# A nanobody on the helical surface of a helix-turn-helix protein

The starting design is a 116-residue nanobody lying against a helical surface near the C-terminus of its target, a helix-turn-helix domain protein from Pseudomonadota. Nothing here has been measured: the structures and all effects on binding are computed predictions.

Target sequence: MSINIYFGRVVKQLRDTNRLSQEALAERADLNRTYLGEVERGVAIPSLATISKIATALNLPTSDLIARSERLLHDEKSRSELARVD

Starting nanobody: EVQLVESGGGQVETGGSLRLSCQASGSTFSLYLMAWFRQRPGKEREFVATIGSVIGTTTYGSSVKGRFTISRDNAKSTVYLQMNSLKPEDTAVYYCYAKYFSTKSWGQGTQVTVSS

The two are predicted to dock like this:
Amino acid sequence: MSINIYFGRVVKQLRDTNRLSQEALAERADLNRTYLGEVERGVAIPSLATISKIATALNLPTSDLIARSERLLHDEKSRSELARVD
Amino acid sequence: EVQLVESGGGQVETGGSLRLSCQASGSTFSLYLMAWFRQRPGKEREFVATIGSVIGTTTYGSSVKGRFTISRDNAKSTVYLQMNSLKPEDTAVYYCYAKYFSTKSWGQGTQVTVSS
Repeated sequence: MSINIYFGRVVKQLRDTNRLSQEALAERADLNRTYLGEVERGVAIPSLATISKIATALNLPTSDLIARSERLLHDEKSRSELARVD
Repeated sequence: EVQLVESGGGQVETGGSLRLSCQASGSTFSLYLMAWFRQRPGKEREFVATIGSVIGTTTYGSSVKGRFTISRDNAKSTVYLQMNSLKPEDTAVYYCYAKYFSTKSWGQGTQVTVSS
């Protein structure tokens, strides 16, 4: 339900696409690896500054990372609604 | 708003295959969740398949799972429905559907007829 869950999924997907381990991405973003893991699982609520550090480490504008997270939330809501009739 | 045009419909024998295409107009295709619906004679429009815009997660109606495959090509602004092992009960008008937040668009439909 929380945008944090979808943010974490987008970060993990982009990290996998770039073939980065959590440790590698955490090092690039100047974050603790355990904390990055909590962000990816939607357990931690990242500050705007943290989101910006992750986006920079992934070579994306911060706005793009947030927009992808919003779209994923809407995709999943829509997919659930469309498939409910089955 | 995106405009959608389906193609690839036609007549095919039971057990055959068809590939439907849905061409989108507008610059923002990659942002849209895409789906296929169908309307069988005398029945309400029913869900067939959907594919997400971000991760590309697919979901299928139970009657088509394992036989139909939805895919998309953002570079060509096109979504596809590969239909294999077709049955007479797959005879319907197939509609392309796009959704972006509260914005929804439907295509005009393409007829698929599966003969015995």

Numbering runs sequentially along each chain, without an antibody scheme. The binder's CDR2 follows the target's Arg71, Leu72, Asp75 and Arg79 and reaches across to Gln13. CDR1 rests against Arg71, Asp75 and Arg79, while CDR3 meets the target between Glu70 and Leu82. The binder's framework residues Phe37 and Phe47 also cover that leucine.

Every replacement is in the binder. Each variant is built on, and compared with, the working design, meaning the best so far.

## The three loops

Carrying aspartate in place of Gly52, proline in place of Thr57 and leucine in place of Phe101, the nanobody is predicted to be a much weaker binder. It cannot be placed reliably on the target. Gly52 sits beside the target's Asp75, so charge repulsion is a plausible cause, though the contacts of Thr57 with Arg79 and of Phe101 with Glu70 and His74 are also at stake.

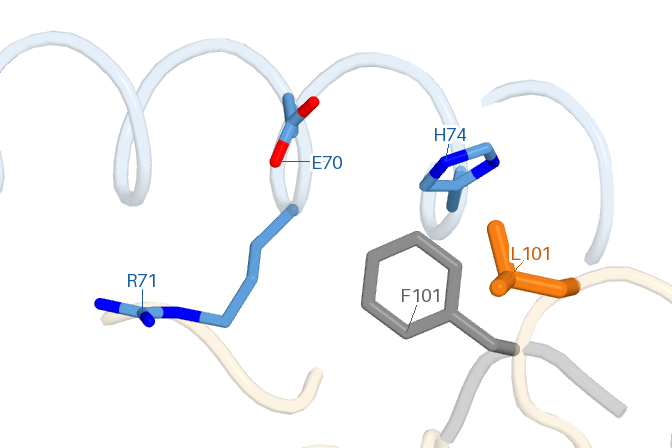
Leucine in place of Phe101 near the target's Glu70, Arg71 and His74, with the old side chain gray, the new one orange and target residues blue. Throughout, dashed lines are the polar contacts of just the one model drawn; some don't hold up in repeat predictions, and the text doesn't count them.

For the variant with serine in place of Leu31, glycine in place of Leu33 and phenylalanine in place of Tyr97, predicted binding deteriorates sharply. No dependable pose emerges. The leucines cover the target's Arg71, Asp75 and Arg79, and the tyrosine meets Leu82. Removing so much nonpolar surface from CDR1 may be the larger problem.

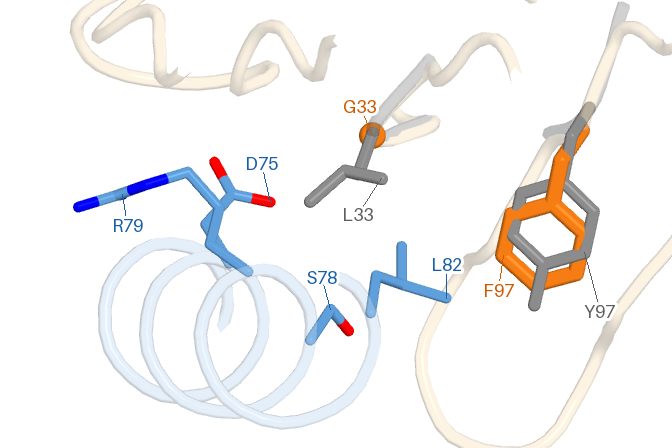
Glycine in place of Leu33 and phenylalanine in place of Tyr97, with the target's Asp75, Ser78, Arg79 and Leu82.

Next come isoleucine in place of Val54, glycine in place of Ile55 and aspartate in place of Thr57, and modelled binding worsens. Ile54 reaches the target's Arg68 as well, but Gly55 gives up Gln13 and Leu72. Asp57 forms a salt bridge to the target's Arg79 while sitting close to the like-charged Glu76, which may cancel the benefit.

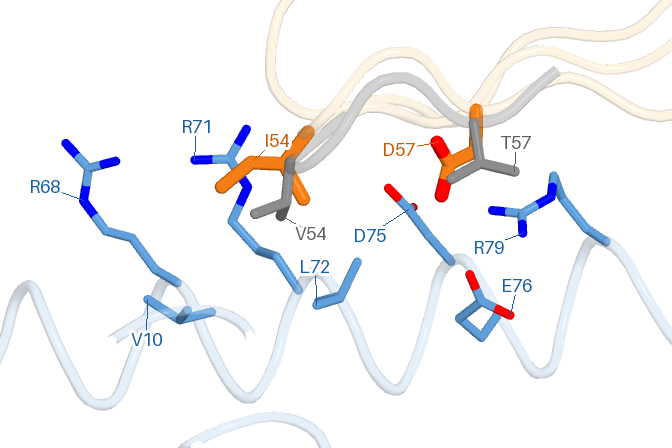
Isoleucine in place of Val54 and aspartate in place of Thr57, with target residues including Arg68, Glu76 and Arg79.

In terms of predicted binding, asparagine in place of Leu31, phenylalanine in place of Leu33 and glycine in place of Tyr97 are a step backward. Asn31 still meets the target's Arg71, and Phe33 spreads onto Ser78 and Leu82. However, Gly97 leaves Leu82, and the binder's Thr59 loses its hydrogen bond to Arg79. The larger ring at 33 seems not to make up for these losses.

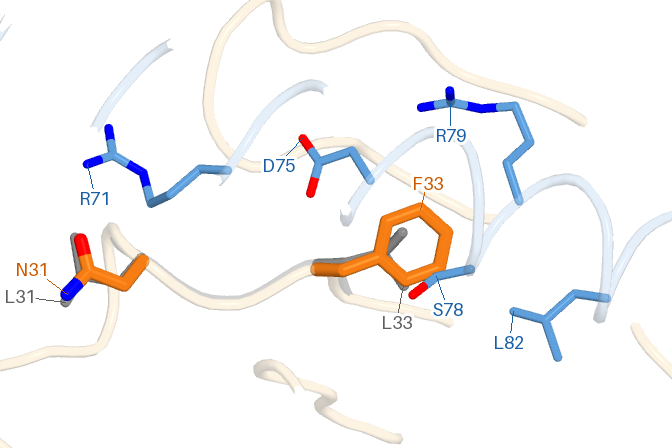
Phenylalanine in place of Leu33 and asparagine in place of Leu31, with the target's Arg71, Asp75, Ser78, Arg79 and Leu82.

## Around the target's Arg71, Asp75 and Arg79

With tryptophan in place of Ser30 and proline in place of Tyr100, the nanobody is expected to bind far more weakly. Its position on the target becomes uncertain. Ser30 only grazes the target's Arg71, while Tyr100 rests against it. The indole may crowd that arginine, or the proline may distort CDR3.

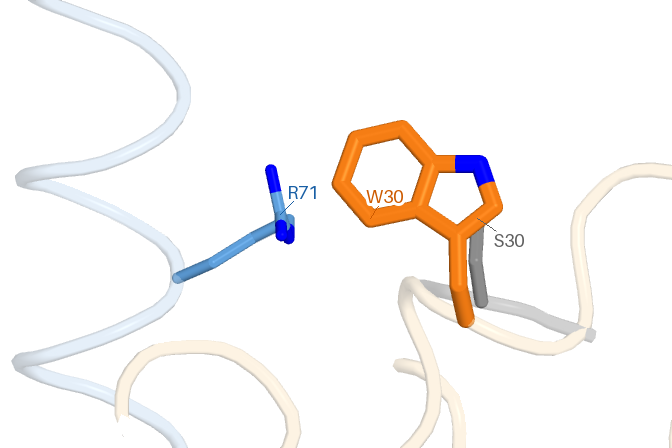
Tryptophan in place of Ser30, laid onto the earlier design's pose beside the target's Arg71.

For glutamine in place of Thr50, tyrosine in place of Ser53 and asparagine in place of Phe101, computed binding falls steeply. There is no trustworthy pose to inspect. Ser53 hydrogen-bonds to the target's Asp75 through both side chain and backbone, a close arrangement that a tyrosine probably cannot reproduce, although the other replacements may contribute.

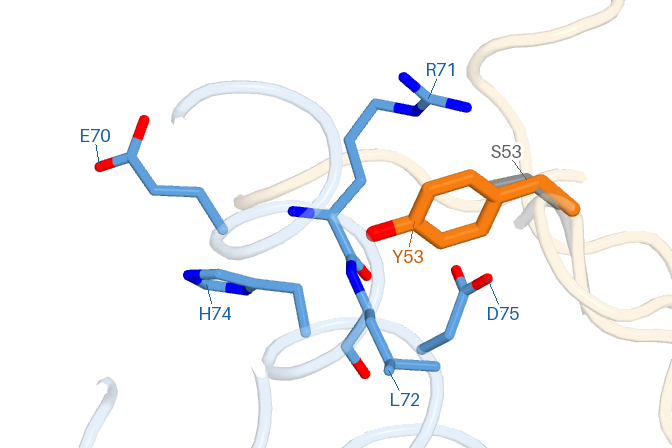
Tyrosine in place of Ser53, laid onto the earlier design's pose near the target's Arg71, His74 and Asp75.

The next variant has glutamate in place of Thr50, glutamate in place of Tyr97 and proline in place of Phe101, and predicted binding worsens greatly. No convincing complex forms in the model. Glu50 might in principle pair with the target's Arg79, but Glu97 brings charge to the residue facing nonpolar Leu82, where shedding water would be costly.

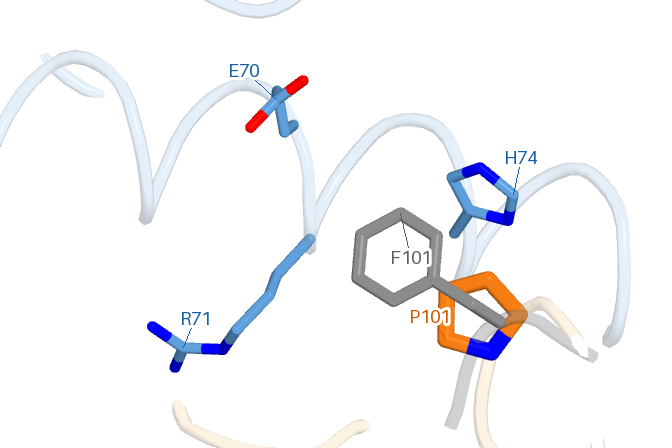
Proline in place of Phe101, laid onto the earlier design's pose near the target's Glu70, Arg71 and His74.

In terms of predicted binding, valine in place of Thr50 and alanine in place of Thr57 are an improvement, and both enter the working design. Valine has threonine's shape with a methyl for the hydroxyl, and it touches the target's Leu82 as well as Arg79. Ala57 stays against Arg79. The binder gains backbone hydrogen bonds from Val54 to Gln13 and from Thr58 to Arg79, and Phe101 reaches Arg71, although Leu33, Thr59 and Lys99 lose some packing. My reading is that the less polar pair lets CDR2 settle more snugly.

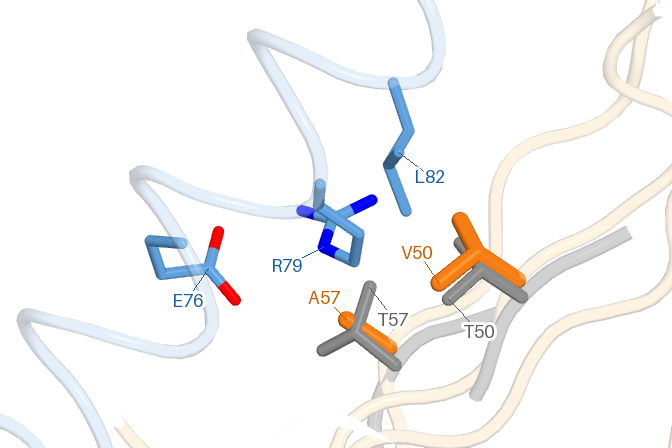
Valine in place of Thr50 and alanine in place of Thr57, with the target's Glu76, Arg79 and Leu82.

Carrying threonine in place of Ser30 and alanine in place of Leu31, the nanobody is predicted to be a weaker binder than the new working design. Thr30 remains marginal to the target's Arg71, and Ala31 is too short to keep leucine's contact with it. The binder's Phe101 also leaves Arg71, and the bond from Val54 to Gln13 disappears. Lost cover over the arginine is a likely explanation.

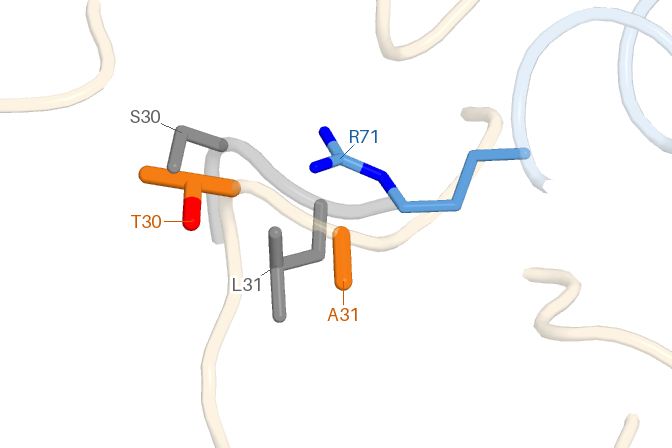
Alanine in place of Leu31 and threonine in place of Ser30, beside the target's Arg71.

For threonine in place of Val50, proline in place of Thr58 and glycine in place of Lys99, modelled binding deteriorates severely. The binder finds no reliable position. Each replacement threatens something: nonpolar contact with the target's Leu82, the backbone geometry that bonds to Arg79, and the lysine's hydrogen bond to Ser78. Their shares cannot be separated.

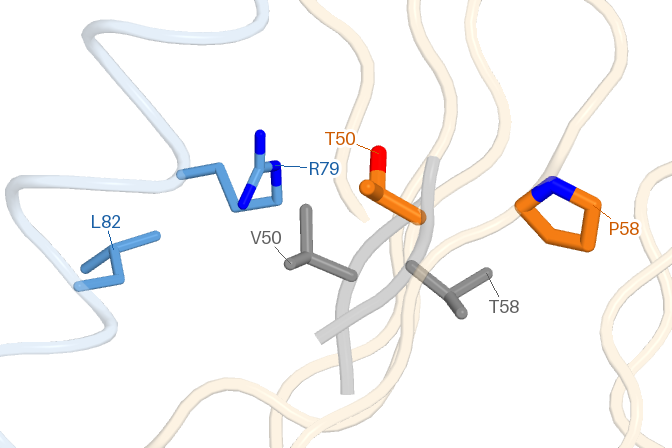
Threonine in place of Val50 and proline in place of Thr58, with the target's Arg79 and Leu82.

## The tip of CDR2 and its neighbours

Now come leucine in place of Ile55, histidine in place of Tyr100 and alanine in place of Phe101, and predicted binding improves. All three are carried forward. Leu55 keeps the target's Gln13 and Leu72 and adds Arg9, perhaps because branching farther from the backbone suits this spot. Meanwhile His100 only brushes Arg71, and Ala101 gives up Glu70, Arg71 and His74. The original CDR3 rings appear dispensable, but the contacts do not establish which replacement brings the gain.

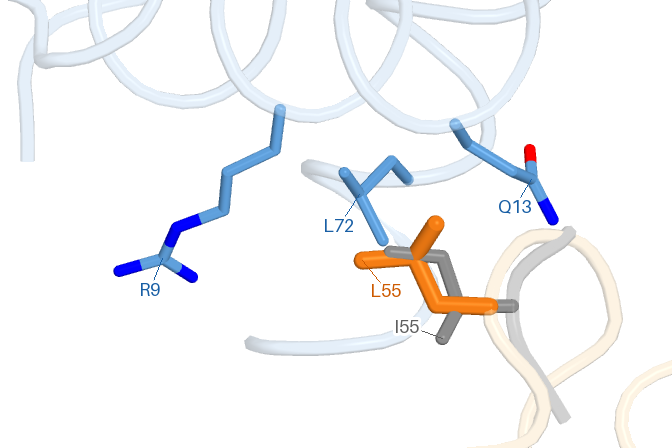
Leucine in place of Ile55, with the target's Arg9, Gln13 and Leu72.

In terms of expected binding, glutamate in place of Ala35, phenylalanine in place of Leu55 and histidine in place of Tyr97 are a large step backward. The pose is unresolved. Ala35 lies just beside the target's Leu82 and Tyr97 rests on it, so this nonpolar patch would gain a charge. Phe55 may also be too broad for the space by Arg9, Gln13 and Leu72.

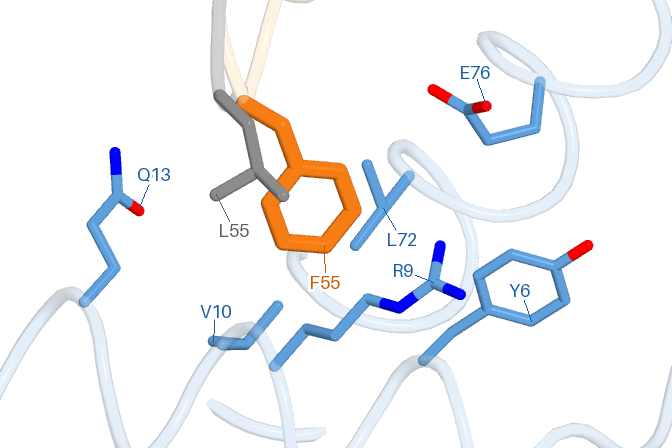
Phenylalanine in place of Leu55, laid onto the earlier design's pose among target residues including Arg9, Gln13 and Leu72.

Carrying threonine in place of Val50 and isoleucine in place of Val54, the nanobody is predicted to be a far weaker binder. Thr50 keeps the target's Arg79 but loses Leu82. Ile54 retains Arg71, Leu72 and the backbone bond to Asp75, but loses the bond to Gln13. The binder's Ser53 drops a hydrogen bond it has been making to Arg71, and Ala57 leaves Arg79. Such conservative replacements costing so much suggests a tight fit for CDR2.

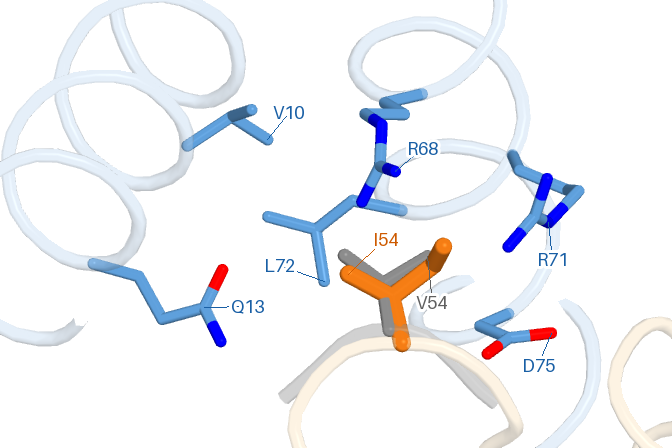
Isoleucine in place of Val54, with target residues including Gln13, Arg71, Leu72 and Asp75.

For threonine in place of Ser53, isoleucine in place of Val54 and glycine in place of Leu55, computed binding drops heavily. No credible pose remains. Extra methyl groups may crowd the hydrogen bonds to the target's Arg71 and Asp75, while glycine removes the side chain that meets Arg9, Gln13 and Leu72.

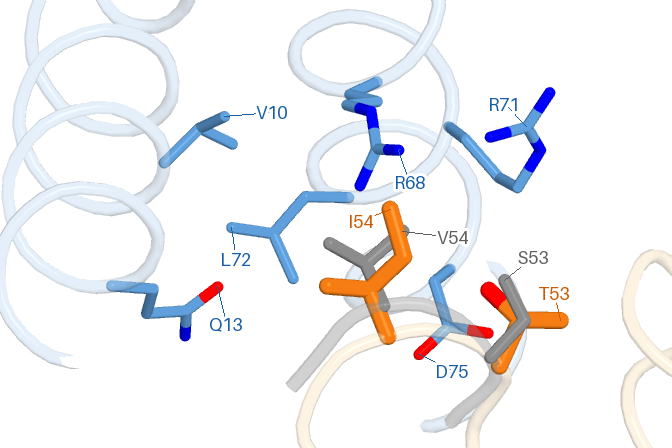
Isoleucine in place of Val54 and threonine in place of Ser53, with target residues including Gln13, Arg71 and Asp75.

## CDR1 and the length of CDR2

The following variant has tyrosine in place of Leu31 and aspartate in place of Gly52, and modelled binding worsens. Tyr31 keeps contact with the target's Arg71. Asp52 presses against Asp75, acid against acid, and the binder loses Val54's backbone bond to Asp75 along with the contacts of Ala57 and Thr58 with Arg79. Repulsion loosening the loop would fit both variants containing Asp52.

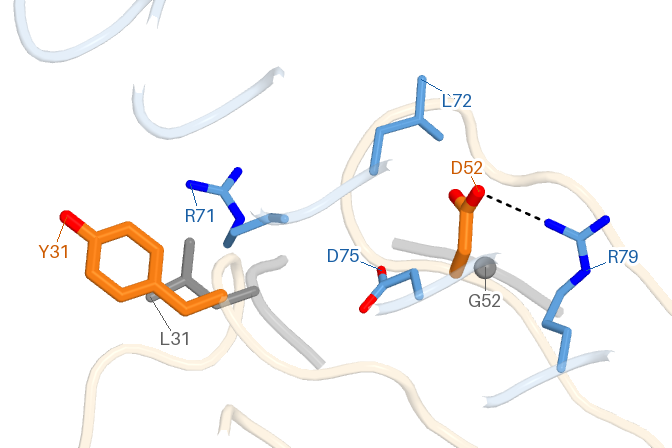
Aspartate in place of Gly52 and tyrosine in place of Leu31, with the target's Arg71, Leu72, Asp75 and Arg79.

In terms of predicted binding, arginine in place of Ser30, isoleucine in place of Ser53 and isoleucine in place of Val54 are a major setback. The complex cannot be modelled with confidence. Ile53 has no hydroxyl to offer the target's polar groups, and Arg30 would bring positive charge toward the target's Arg71.

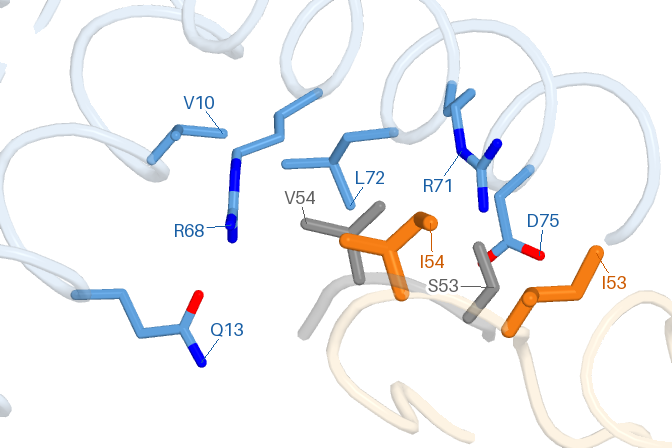
Isoleucine in place of both Val54 and Ser53, with target residues including Gln13, Arg71 and Asp75.

With arginine in place of Leu31 and leucine in place of Val50, the nanobody is expected to be a weaker binder. Arg31 still lies against the target's Arg71, and Leu50 against Arg79 and Leu82. Yet the binder's Thr58 and Thr59 lose their hydrogen bonds to Arg79, and Ala57 loses touch with it. The longer leucine may be displacing that arginine.

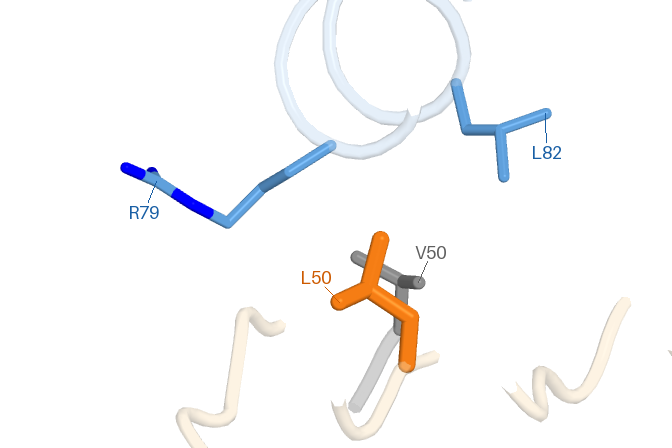
Leucine in place of Val50, with the target's Arg79 and Leu82.

For isoleucine in place of Leu31, arginine in place of Ala57 and histidine in place of Thr59, predicted binding deteriorates. Ile31 keeps the target's Arg71. Arg57 forms a salt bridge to Glu76 but sits near the positive Arg9 and Arg79, and His59 trades a hydrogen bond to Arg79 for contact with Ala83. As with aspartate earlier, a charge at 57 finds both a partner and a repelling neighbour.

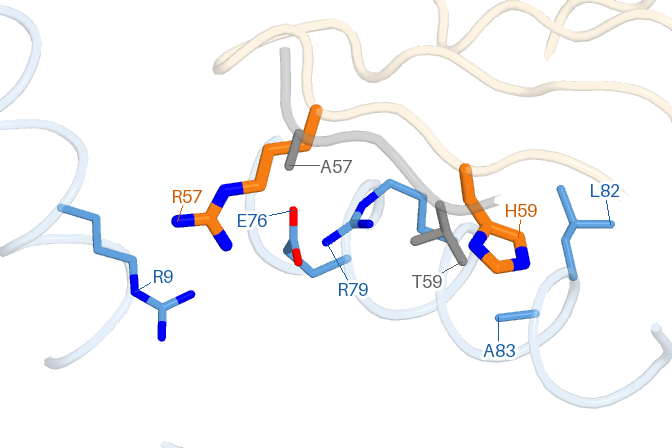
Arginine in place of Ala57 and histidine in place of Thr59, with the target's Arg9, Glu76, Arg79, Leu82 and Ala83.

With isoleucine in place of Leu33, arginine in place of Ser53 and tryptophan in place of Leu55, computed binding worsens markedly. No well-defined pose results. Ile33 reshapes a contact with the target's Asp75, while arginine and tryptophan add considerable bulk beside Arg71, Asp75 and Leu72, so crowding is a reasonable guess.

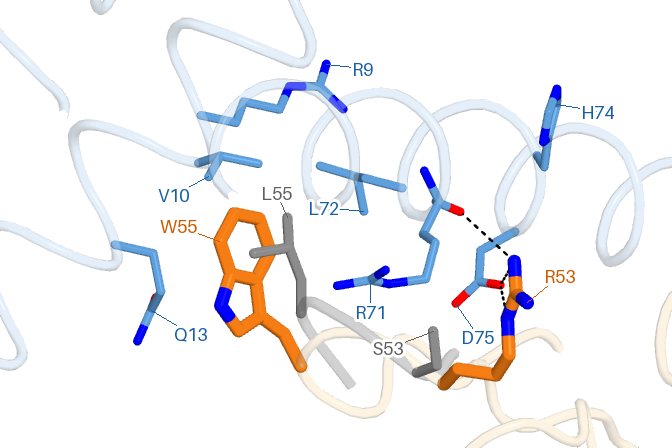
Tryptophan in place of Leu55 and arginine in place of Ser53, with target residues including Arg9, Gln13, Leu72 and Asp75.

## What this target wants

The best design overall carries Val50, Leu55, Ala57, His100 and Ala101. It is predicted to bind far better than the start, with moderate confidence in its modelled interface.

Final nanobody: EVQLVESGGGQVETGGSLRLSCQASGSTFSLYLMAWFRQRPGKEREFVAVIGSVLGATTYGSSVKGRFTISRDNAKSTVYLQMNSLKPEDTAVYYCYAKHASTKSWGQGTQVTVSS

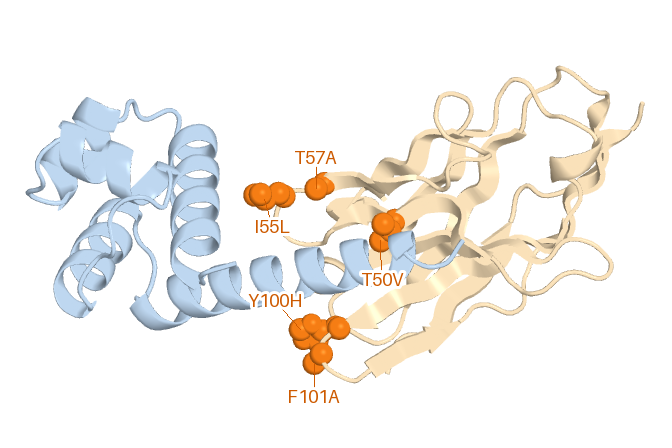
The final complex, with the target pale blue, the binder pale orange and the side chains that differ from the start as orange spheres.

The predictions favor an interface carried by a compact, largely uncharged CDR2, though no single replacement is ever tested alone. Binder position 50 suits a small nonpolar side chain between the target's Arg79 and Leu82. Gly52 leaves room for Asp75, Ser53 hydrogen-bonds to Arg71 and Asp75, and Val54 presents its backbone to Gln13 and Asp75. Position 55 suits a medium aliphatic residue against Arg9, Gln13 and Leu72. Alanine at 57 accompanies the hydrogen bonds from Thr58 and Thr59 to Arg79.

Around that loop, the predictions favor keeping the binder's Leu31 on Arg71, Leu33 on Asp75, Lys99 bonded to Ser78, and the aromatic Phe37, Phe47 and Tyr97 around Leu82. Position 101 needs no large ring. They argue against an acid at 52, either charge at 57, anything larger at 53 or 54, glycine or an aromatic at 55, charge near the target's Leu82, and proline in the contacting loops.